The binder covers a patch of Streptomyces flavodoxin made up of one helix, the loop and strand that follow it, and a second helix near the C-terminus. Arginines are plentiful there, interspersed with glycines and a proline that offer flatter, less polar ground.

Target sequence: MTRTPGDVATRNFTFVLGSARSGGNTEALARHAAGGLRPDTGRTWLRLHDLPLPEFTEPGPGDGRPAPRGNEKLLLDATLGSTDLVVASPLYWYSVSAATKLYLDYWALWMGLPDVGFRERMRGKTLWAVTAYARGEARDTDPLTGMLRQTADYLGMRWGGALLTRAGRPADLEGDPAVLRRAARFFGDPG

Starting binder, a nanobody: QVQLQESGGGVVGPGGSLRLACAFSGRTSSILNIAWFRQTPGEERDFVAAIIMVDGATSYGDFVEGRFTITRDNAKNTVNLQMNFLKPEDTADYYCAAEGLSSTGKTFAYWGQGTQVTVSS

In silico complex, binder last:
């Protein structure tokens, strides 16, 4: 594929890591998937545990909407600056982690920022999910993937799909070459 | 910890060939891919070629135009770059880099020292 003006947009990935601790199987799985991208493809890694947000509250009637600052602004800018957004979350009670859900709740505030144009800027981006789950079946992730797919649909984003694997121990992932090959091909050529 | 060392650079005439080698050591099971980059003074680094360690899939920068081939030698723990039909524009410092599982905020956390390739008549 040649890189000429107006042909194919350059992909730029933001990985939102929702694990409660660093170095877990979900993060490792996301990194294996990223390893299949061309080296010149942009990647931004955001560990939500390292970027705490205040509890989500909606402004009251007549309240102003404060401009994003600090961690919120960093997360907003990285979200908007991507062509591909990857939600890499463990499976907690059939859904994304609390940190991941808090990040998504902040999209509600960002939708209301008139100078940002959040809805318009999210349109056409691809949303992906990456989840390593310790127990159960792949279908136990259906609420997680369903929520993310609905979120993508609502904002006019593309749903890229979900990379899902059972991996309870660190060695489970590294000892499964078929999973690692599937991960390496997950983000594929967009076409 | 992953360590990379390049070799094989040198001076060659236009149309000539060189074979660069990247020896890798340390925690090699954590290496996701190995790539070659090149850089001329005052310019940004260019992607040359990469190989995905798990399945051997390769990719190349557009300027390569079929002239270079990246391969892995499992017996020697090396990744090689065969460079054919060299042009003066290929003159640069060539760097081997590895993407690993460790989170550092950078895609390629491990770099070699570089090896110079000069194409001159």
């Amino acid at each position: 594929m040649t890189r000429t003006p107006g042909d194919v947009a350059t992909r730029n990935f933001t990985f939102v890591l929702g694990s409660a601790r660093s170095g877990g199987n979900t993060e490792a799985l996301a990194r294996h998937a990223a390893g299949g991208l061309r080296p010149d493809t942009g990647r931004t890694w955001l560990r939500l545990h390292d970027l705490p947000l205040p509890e989500f509250t909606e402004p009251g009637p007549g309240d102003g909407r404060p401009a994003p600052r600090g961690n919120e602004k960093l997360l907003l800018d990285a979200t908007l600056g991507s062509t591909d957004l990857v939600v890499a979350s463990p499976l907690y009670w059939y859904s994304v982690s609390a940190a991941t859900k808090l990040y998504l709740d902040y999209w509600a505030l960002w939708m209301g920022l008139p100078d940002v144009g959040f809805r318009e800027r999210m349109r056409g981006k691809t949303l992906w999910a990456v989840t390593a789950y310790a127990r159960g079946e792949a279908r136990d992730t259906d609420p997680l993937t369903g929520m993310l797919r609905q979120t993508a649909d609502y904002l006019g984003m593309r749903w890229g799909g979900a990379l899902l694997t059972r991996a309870g121990r660190p060695a489970d992932l590294e000892g499964d070459p078929a999973v690692l090959r599937r991960a390496a091909r997950f983000f594929g050529d967009p076409g | 910890q992953v360590q990379l060392q390049e070799s094989g650079g040198g001076v060659v005439g236009p149309g000539g060939s060189l074979r660069l080698a990247c020896a890798f050591s340390g925690r090699t099971s954590s290496i996701l891919n190995i790539a070659w980059f090149r850089q001329t003074p005052g310019e940004e680094r260019d992607f040359v070629a990469a190989i995905i360690m798990v399945d051997g899939a390769t990719s190349y920068g557009d300027f390569v135009e079929g002239r270079f081939t990246i391969t892995r030698d499992n017996a020697k723990n090396t990744v090689n770059l065969q460079m054919n039909f060299l042009k003066p524009e290929d003159t640069a410092d060539y760097y081997c880099a590895a993407e690993g599982l460790s989170s550092t905020g950078k895609t390629f956390a491990y770099w070699g020292q570089g090896t110079q390739v000069t194409v001159s008549s």

Numbering runs sequentially along each chain, with no antibody scheme. All structures and binding effects here are computed; none are measured.

At the outset, the binder's CDR1 lies against target Arg31, His32 and Gly35, and CDR2 reaches Leu180, Arg181 and Arg185. Binder Ala35, Phe47, Ala50 and Phe108 gather around target Pro39. Each design is compared with the best so far, the working design.

## Design 1: Ser103 and Thr107

Ser103→Leu/Thr107→Ile appears to impair predicted binding. In CDR3, Ser103 grazes target Glu27, Arg31 and Arg47, while Thr107 rests on Arg43. The variant cannot be placed confidently on the target. Replacing hydroxyls with hydrocarbon may suit these charged surroundings poorly, but neither swap can be blamed individually.

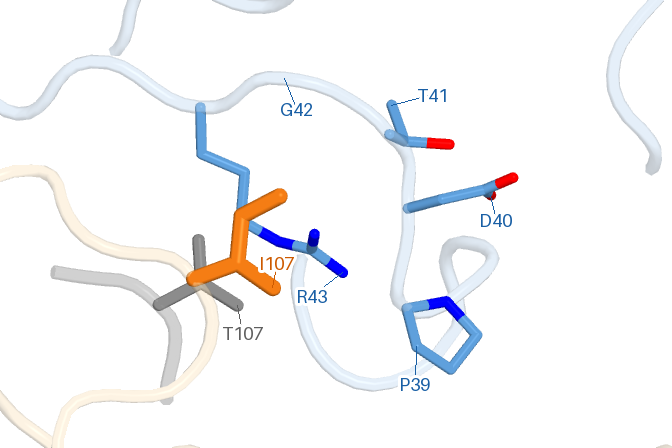
Thr107→Ile near target Pro39, Asp40 and Arg43, with the old side chain gray, the new one orange and target residues blue. These views use one predicted model apiece and draw its polar contacts as dashes; the discussion ignores those that don't recur across predictions.

## Design 2: Ala35

The binder with Ala35→Phe should bind less avidly than the working design. Ala35, in CDR1, sits against target Pro39, and the variant has no reliable pose. With other binder side chains already around that proline, there is probably no room for a phenyl ring.

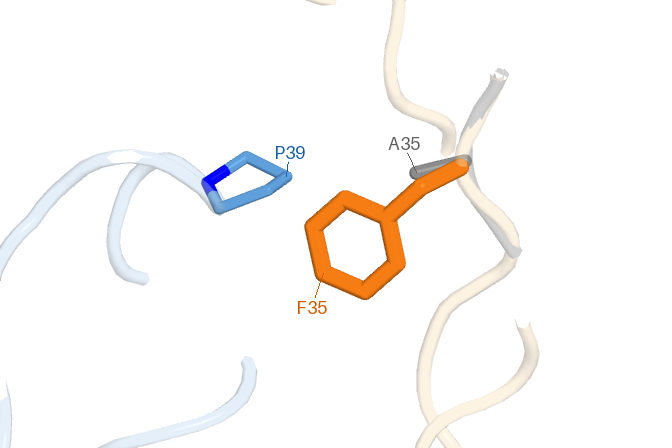
Ala35→Phe laid onto the earlier design's pose, beside target Pro39.

## Design 3: Leu101

Leu101→Arg gives a loss in predicted affinity. This CDR3 leucine lies against target His32, and with arginine the docking becomes uncertain. A long cationic side chain may be a poor substitute for a compact nonpolar contact, particularly near target Arg31.

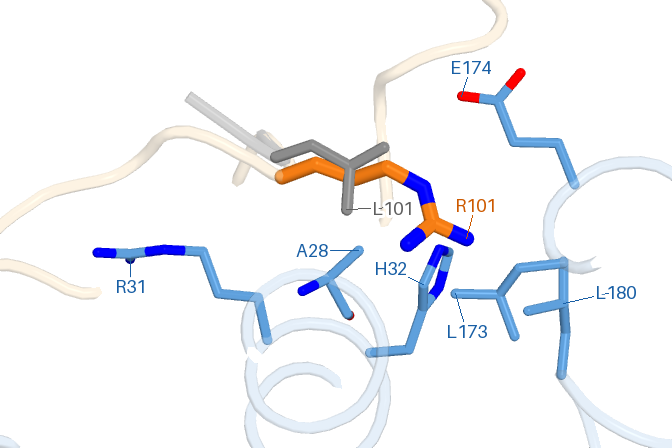
Leu101→Arg laid onto the earlier design's pose, among target Ala28, Arg31, His32 and Glu174.

## Design 4: Ser102

Modelled binding worsens with Ser102→Gly. The serine only brushes target Arg31, yet no convincing complex emerges without it. So light a contact hardly explains the result; glycine may make CDR3 too flexible.

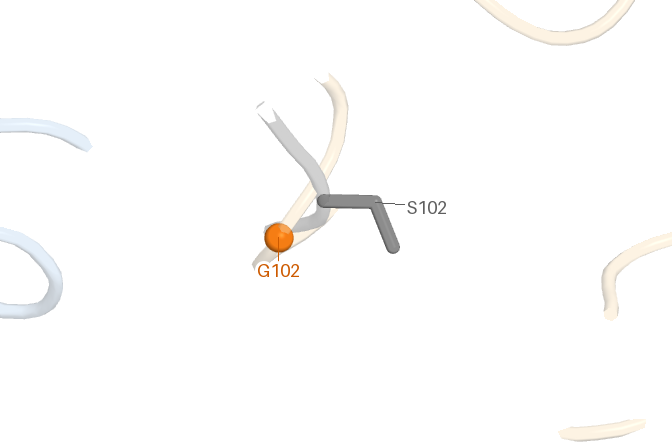
Ser102→Gly, with no target residue close enough to be drawn.

## Design 5: Ala57

For the Ala57→Arg variant, the interface is predicted to bind far better. Ala57, in CDR2, has no persistent contact with the target. Arginine reaches the C-terminal helix, hydrogen-bonding to the backbone of target Ala184 and lying along Arg185.

These gains apparently outweigh both the proximity of like charges and the loss of binder Asp55's packing against target Arg181. Arginines can stack when acidic groups are nearby, and Asp55 may provide that compensation. This becomes the working design.

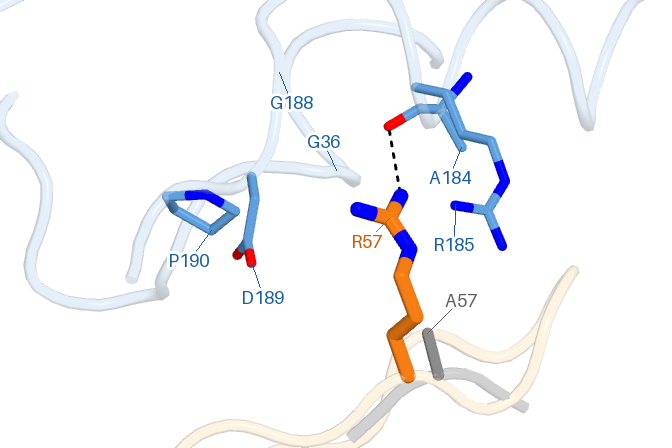
Ala57→Arg beside target Ala184, Arg185 and Asp189.

## Design 6: Leu32 and Phe108

With Leu32→Pro/Phe108→Tyr, computed binding is far weaker than the working design's. Binder Leu32 covers target His32 and Gly35, and Phe108 meets Pro39; the variant finds no dependable pose. Proline could distort CDR1, or the tyrosine hydroxyl could crowd the Pro39 site, but the effects cannot be separated.

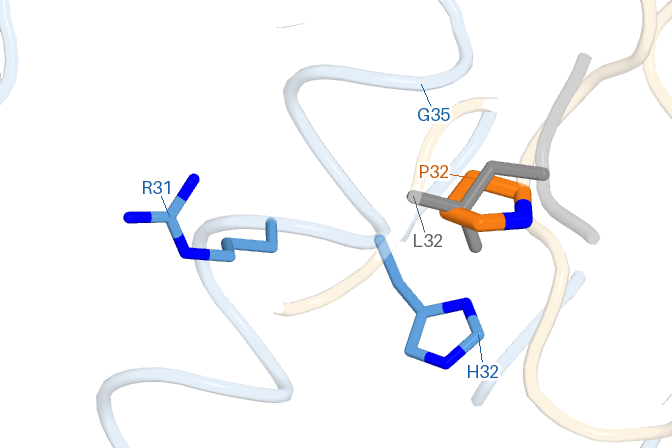
Leu32→Pro beside target Arg31, His32 and Gly35.

## Design 7: Leu101

Leu101→Phe appears to impair binding in the model. The ring keeps leucine's contact with target His32 and also reaches Glu174. The extra contact brings no benefit, perhaps because a bulky nonpolar ring fits awkwardly beside a carboxylate.

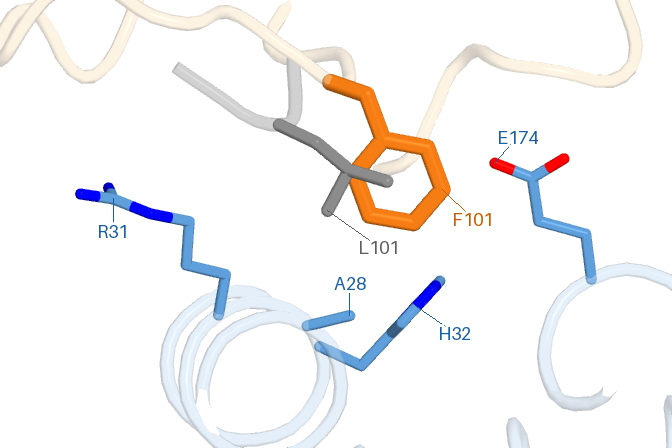
Leu101→Phe near target His32 and Glu174.

## Design 8: Gly56 and Gly105

The binder with Gly56→Asp/Gly105→Asp should bind more avidly than the working design. Neither glycine touches the target consistently. Afterwards Asp56, in CDR2, still does not, and Asp105, in CDR3, just skims target Trp45.

Direct contacts therefore explain little. Added negative charge may complement the arginine-rich surface, or replacing glycines may steady the loops. Both swaps are carried forward, with the credit unassigned.

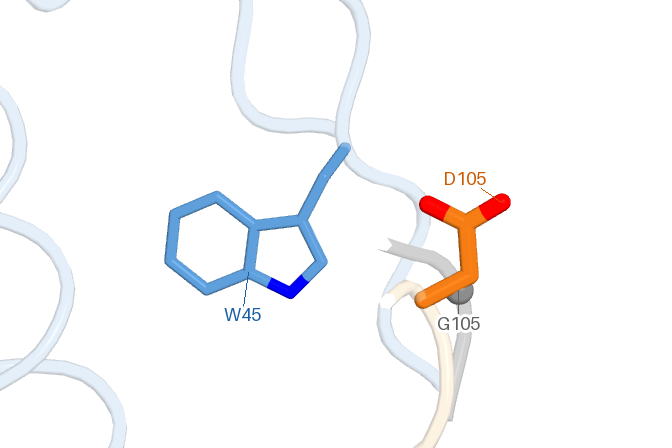
Gly105→Asp near target Trp45.

## Design 9: Asp55

Asp55→Gln brings a large loss in predicted affinity. The CDR2 aspartate forms a salt bridge with target Arg185, and the glutamine variant cannot be docked with confidence. A neutral amide cannot replace that charge pairing, and it may also leave binder Arg57 and target Arg185 repelling each other.

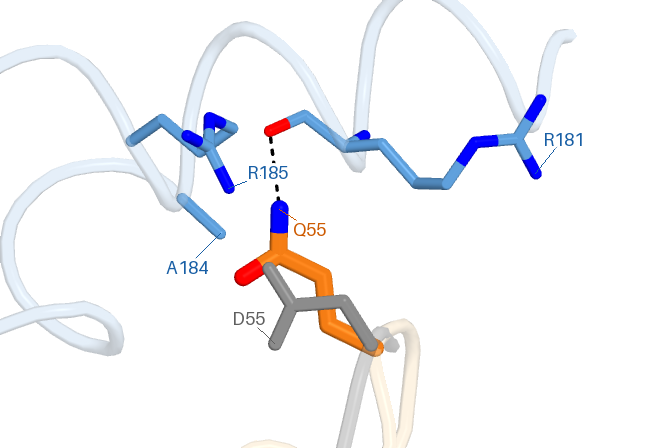
Asp55→Gln near target Arg181, Ala184 and Arg185.

## Design 10: Leu101

Predicted binding holds with Leu101→Val. Valine retains the contact with target His32 and also touches Ala28. Taken with the arginine and phenylalanine results, this suggests a site suited to modest aliphatic side chains. The working design keeps leucine.

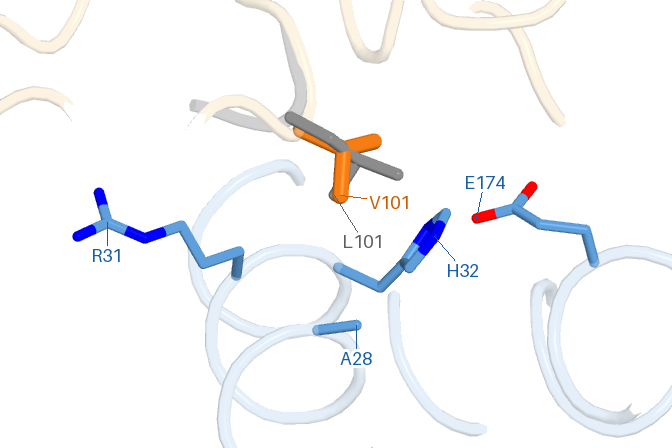
Leu101→Val beside target Ala28 and His32.

## Design 11: Thr107

For the Thr107→Gln variant, the modelled interface binds much as before. Glutamine rests on target Arg43, as threonine does, and adds a hydrogen bond to the Pro39 backbone, while binder Leu101 picks up target Ala28. The new bond may merely repay the cost of desolvating and ordering a longer side chain. Threonine stays.

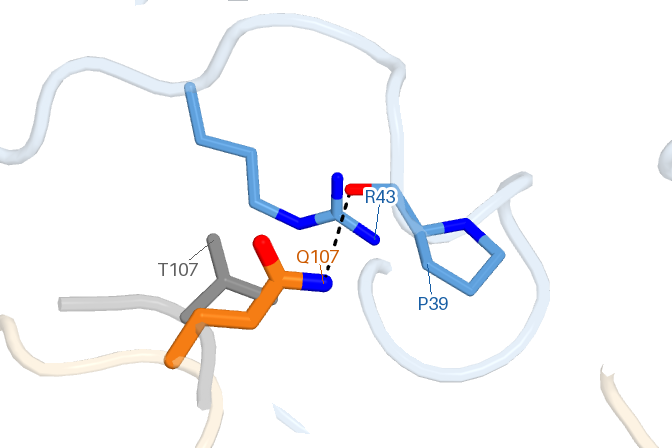
Thr107→Gln beside target Pro39 and Arg43.

## Design 12: Phe108

With Phe108→Leu, computed binding is stronger than the working design's. Both side chains sit against target Pro39, but in the variant binder Ser59 also settles onto target Arg38. The smaller leucine may let the target loop seat more snugly while preserving nonpolar cover for the proline. This swap joins the working design.

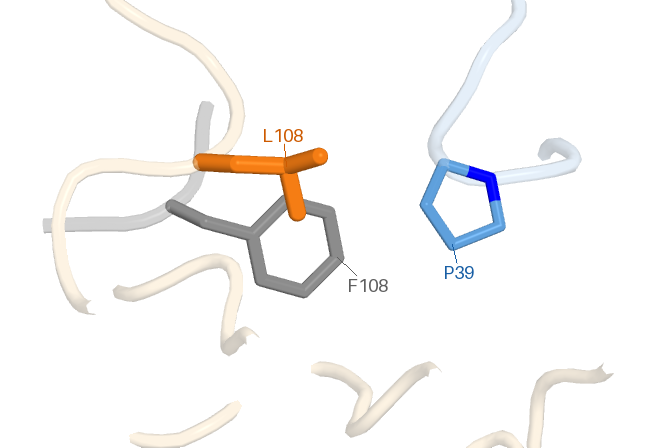
Phe108→Leu against target Pro39.

## Design 13: Leu32

Leu32→Tyr appears to impair predicted binding severely. Tyrosine keeps the contacts with target His32 and Gly35 and adds Arg31, but the interface suffers elsewhere. Binder Ile52 leaves target Pro190, binder Leu101 leaves target His32, and binder Arg57 loses a salt bridge that it makes with target Asp189 in the working design. Such scattered losses suggest that the larger ring shifts the whole binder.

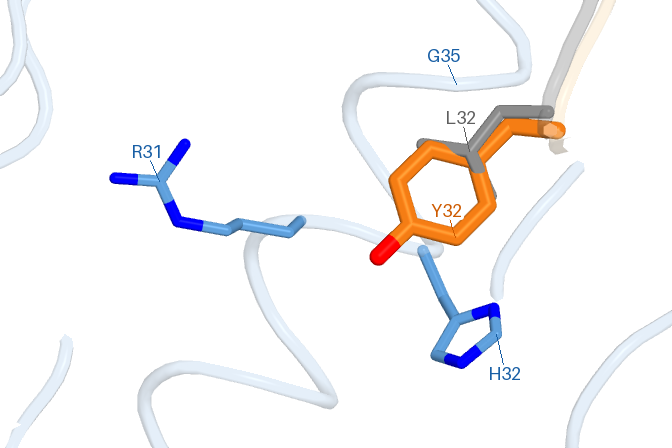
Leu32→Tyr against target Arg31, His32 and Gly35.

## Design 14: Arg57

The binder with Arg57→Leu should bind less avidly than the working design. Leucine still lies along target Arg185 and removes the like-charge pairing, but it gives up the hydrogen bond to Ala184 and the salt bridge to Asp189. Binder Ile52 and Ser59 also lose target Pro190, although Asp55 regains target Arg181. Arginine's value thus seems to lie in its polar tip, which may secure the target's C-terminal tail.

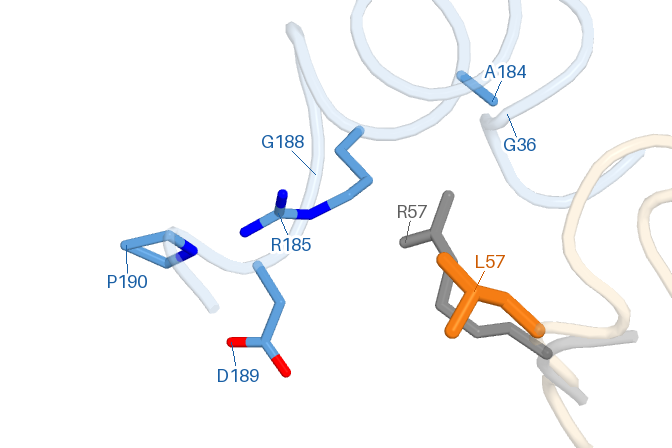
Arg57→Leu near target Ala184, Arg185, Asp189 and Pro190.

## Design 15: Asp105

Asp105→Arg yields essentially no change in predicted affinity. Aspartate lightly touches target Arg43 and Trp45, and arginine merely grazes Trp45. Tolerance of a charge reversal argues that negative charge at this position was not behind the earlier gain from the paired aspartates. Asp105 is retained.

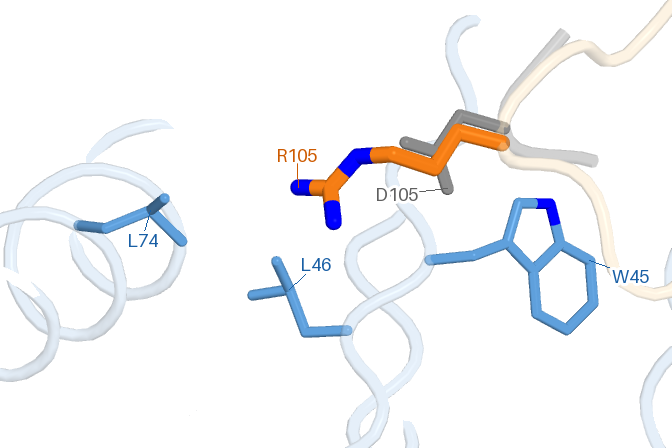
Asp105→Arg near target Trp45, Leu46 and Leu74.

## Design 16: Ile52

Modelled binding worsens with Ile52→Leu. In CDR2, isoleucine spans target Gly36 and Pro190, whereas leucine keeps Gly36 but loses the proline. The residues are isomers, so branching probably decides whether both surfaces can be reached.

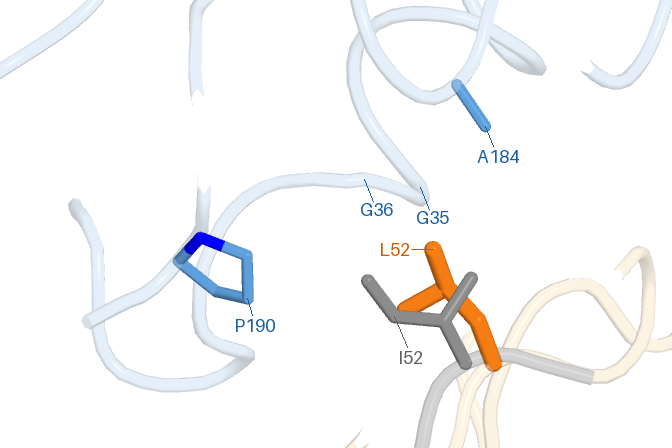
Ile52→Leu near target Gly36 and Pro190.

## The resulting binder

The best design overall is design 12, carrying Gly56→Asp/Ala57→Arg/Gly105→Asp/Phe108→Leu. It is predicted to bind far better than the starting nanobody, with a confidently modelled interface.

Final sequence: QVQLQESGGGVVGPGGSLRLACAFSGRTSSILNIAWFRQTPGEERDFVAAIIMVDDRTSYGDFVEGRFTITRDNAKNTVNLQMNFLKPEDTADYYCAAEGLSSTDKTLAYWGQGTQVTVSS

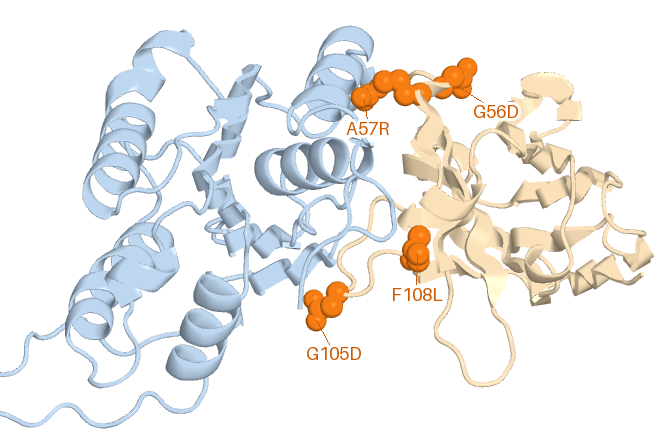
The whole final complex, with the target pale blue, the binder pale orange and the side chains that differ from the start as orange spheres.

## What this target wants

At the target's C-terminal end, the predictions favor charged CDR2 side chains: Asp55 to pair with target Arg185, and Arg57 to reach the Ala184 backbone and Asp189. Beside them, the binder's beta-branched Ile52 bridges target Gly36 and Pro190.

Elsewhere they favor compact nonpolar residues. Around target Pro39, that means alanine at binder position 35 and leucine at 108. Against target His32, it means leucine at binder position 32 and leucine or valine at 101. Binder positions 105 and 107 are more forgiving, accepting aspartate or arginine and threonine or glutamine, respectively.

The predictions argue against the aromatic rings tried at binder positions 32, 35 and 101, arginine at 101, glycine at 102, and neutral replacements at 55 or 57. An added contact is not enough on its own, and seems to help only when the rest of the interface stays seated.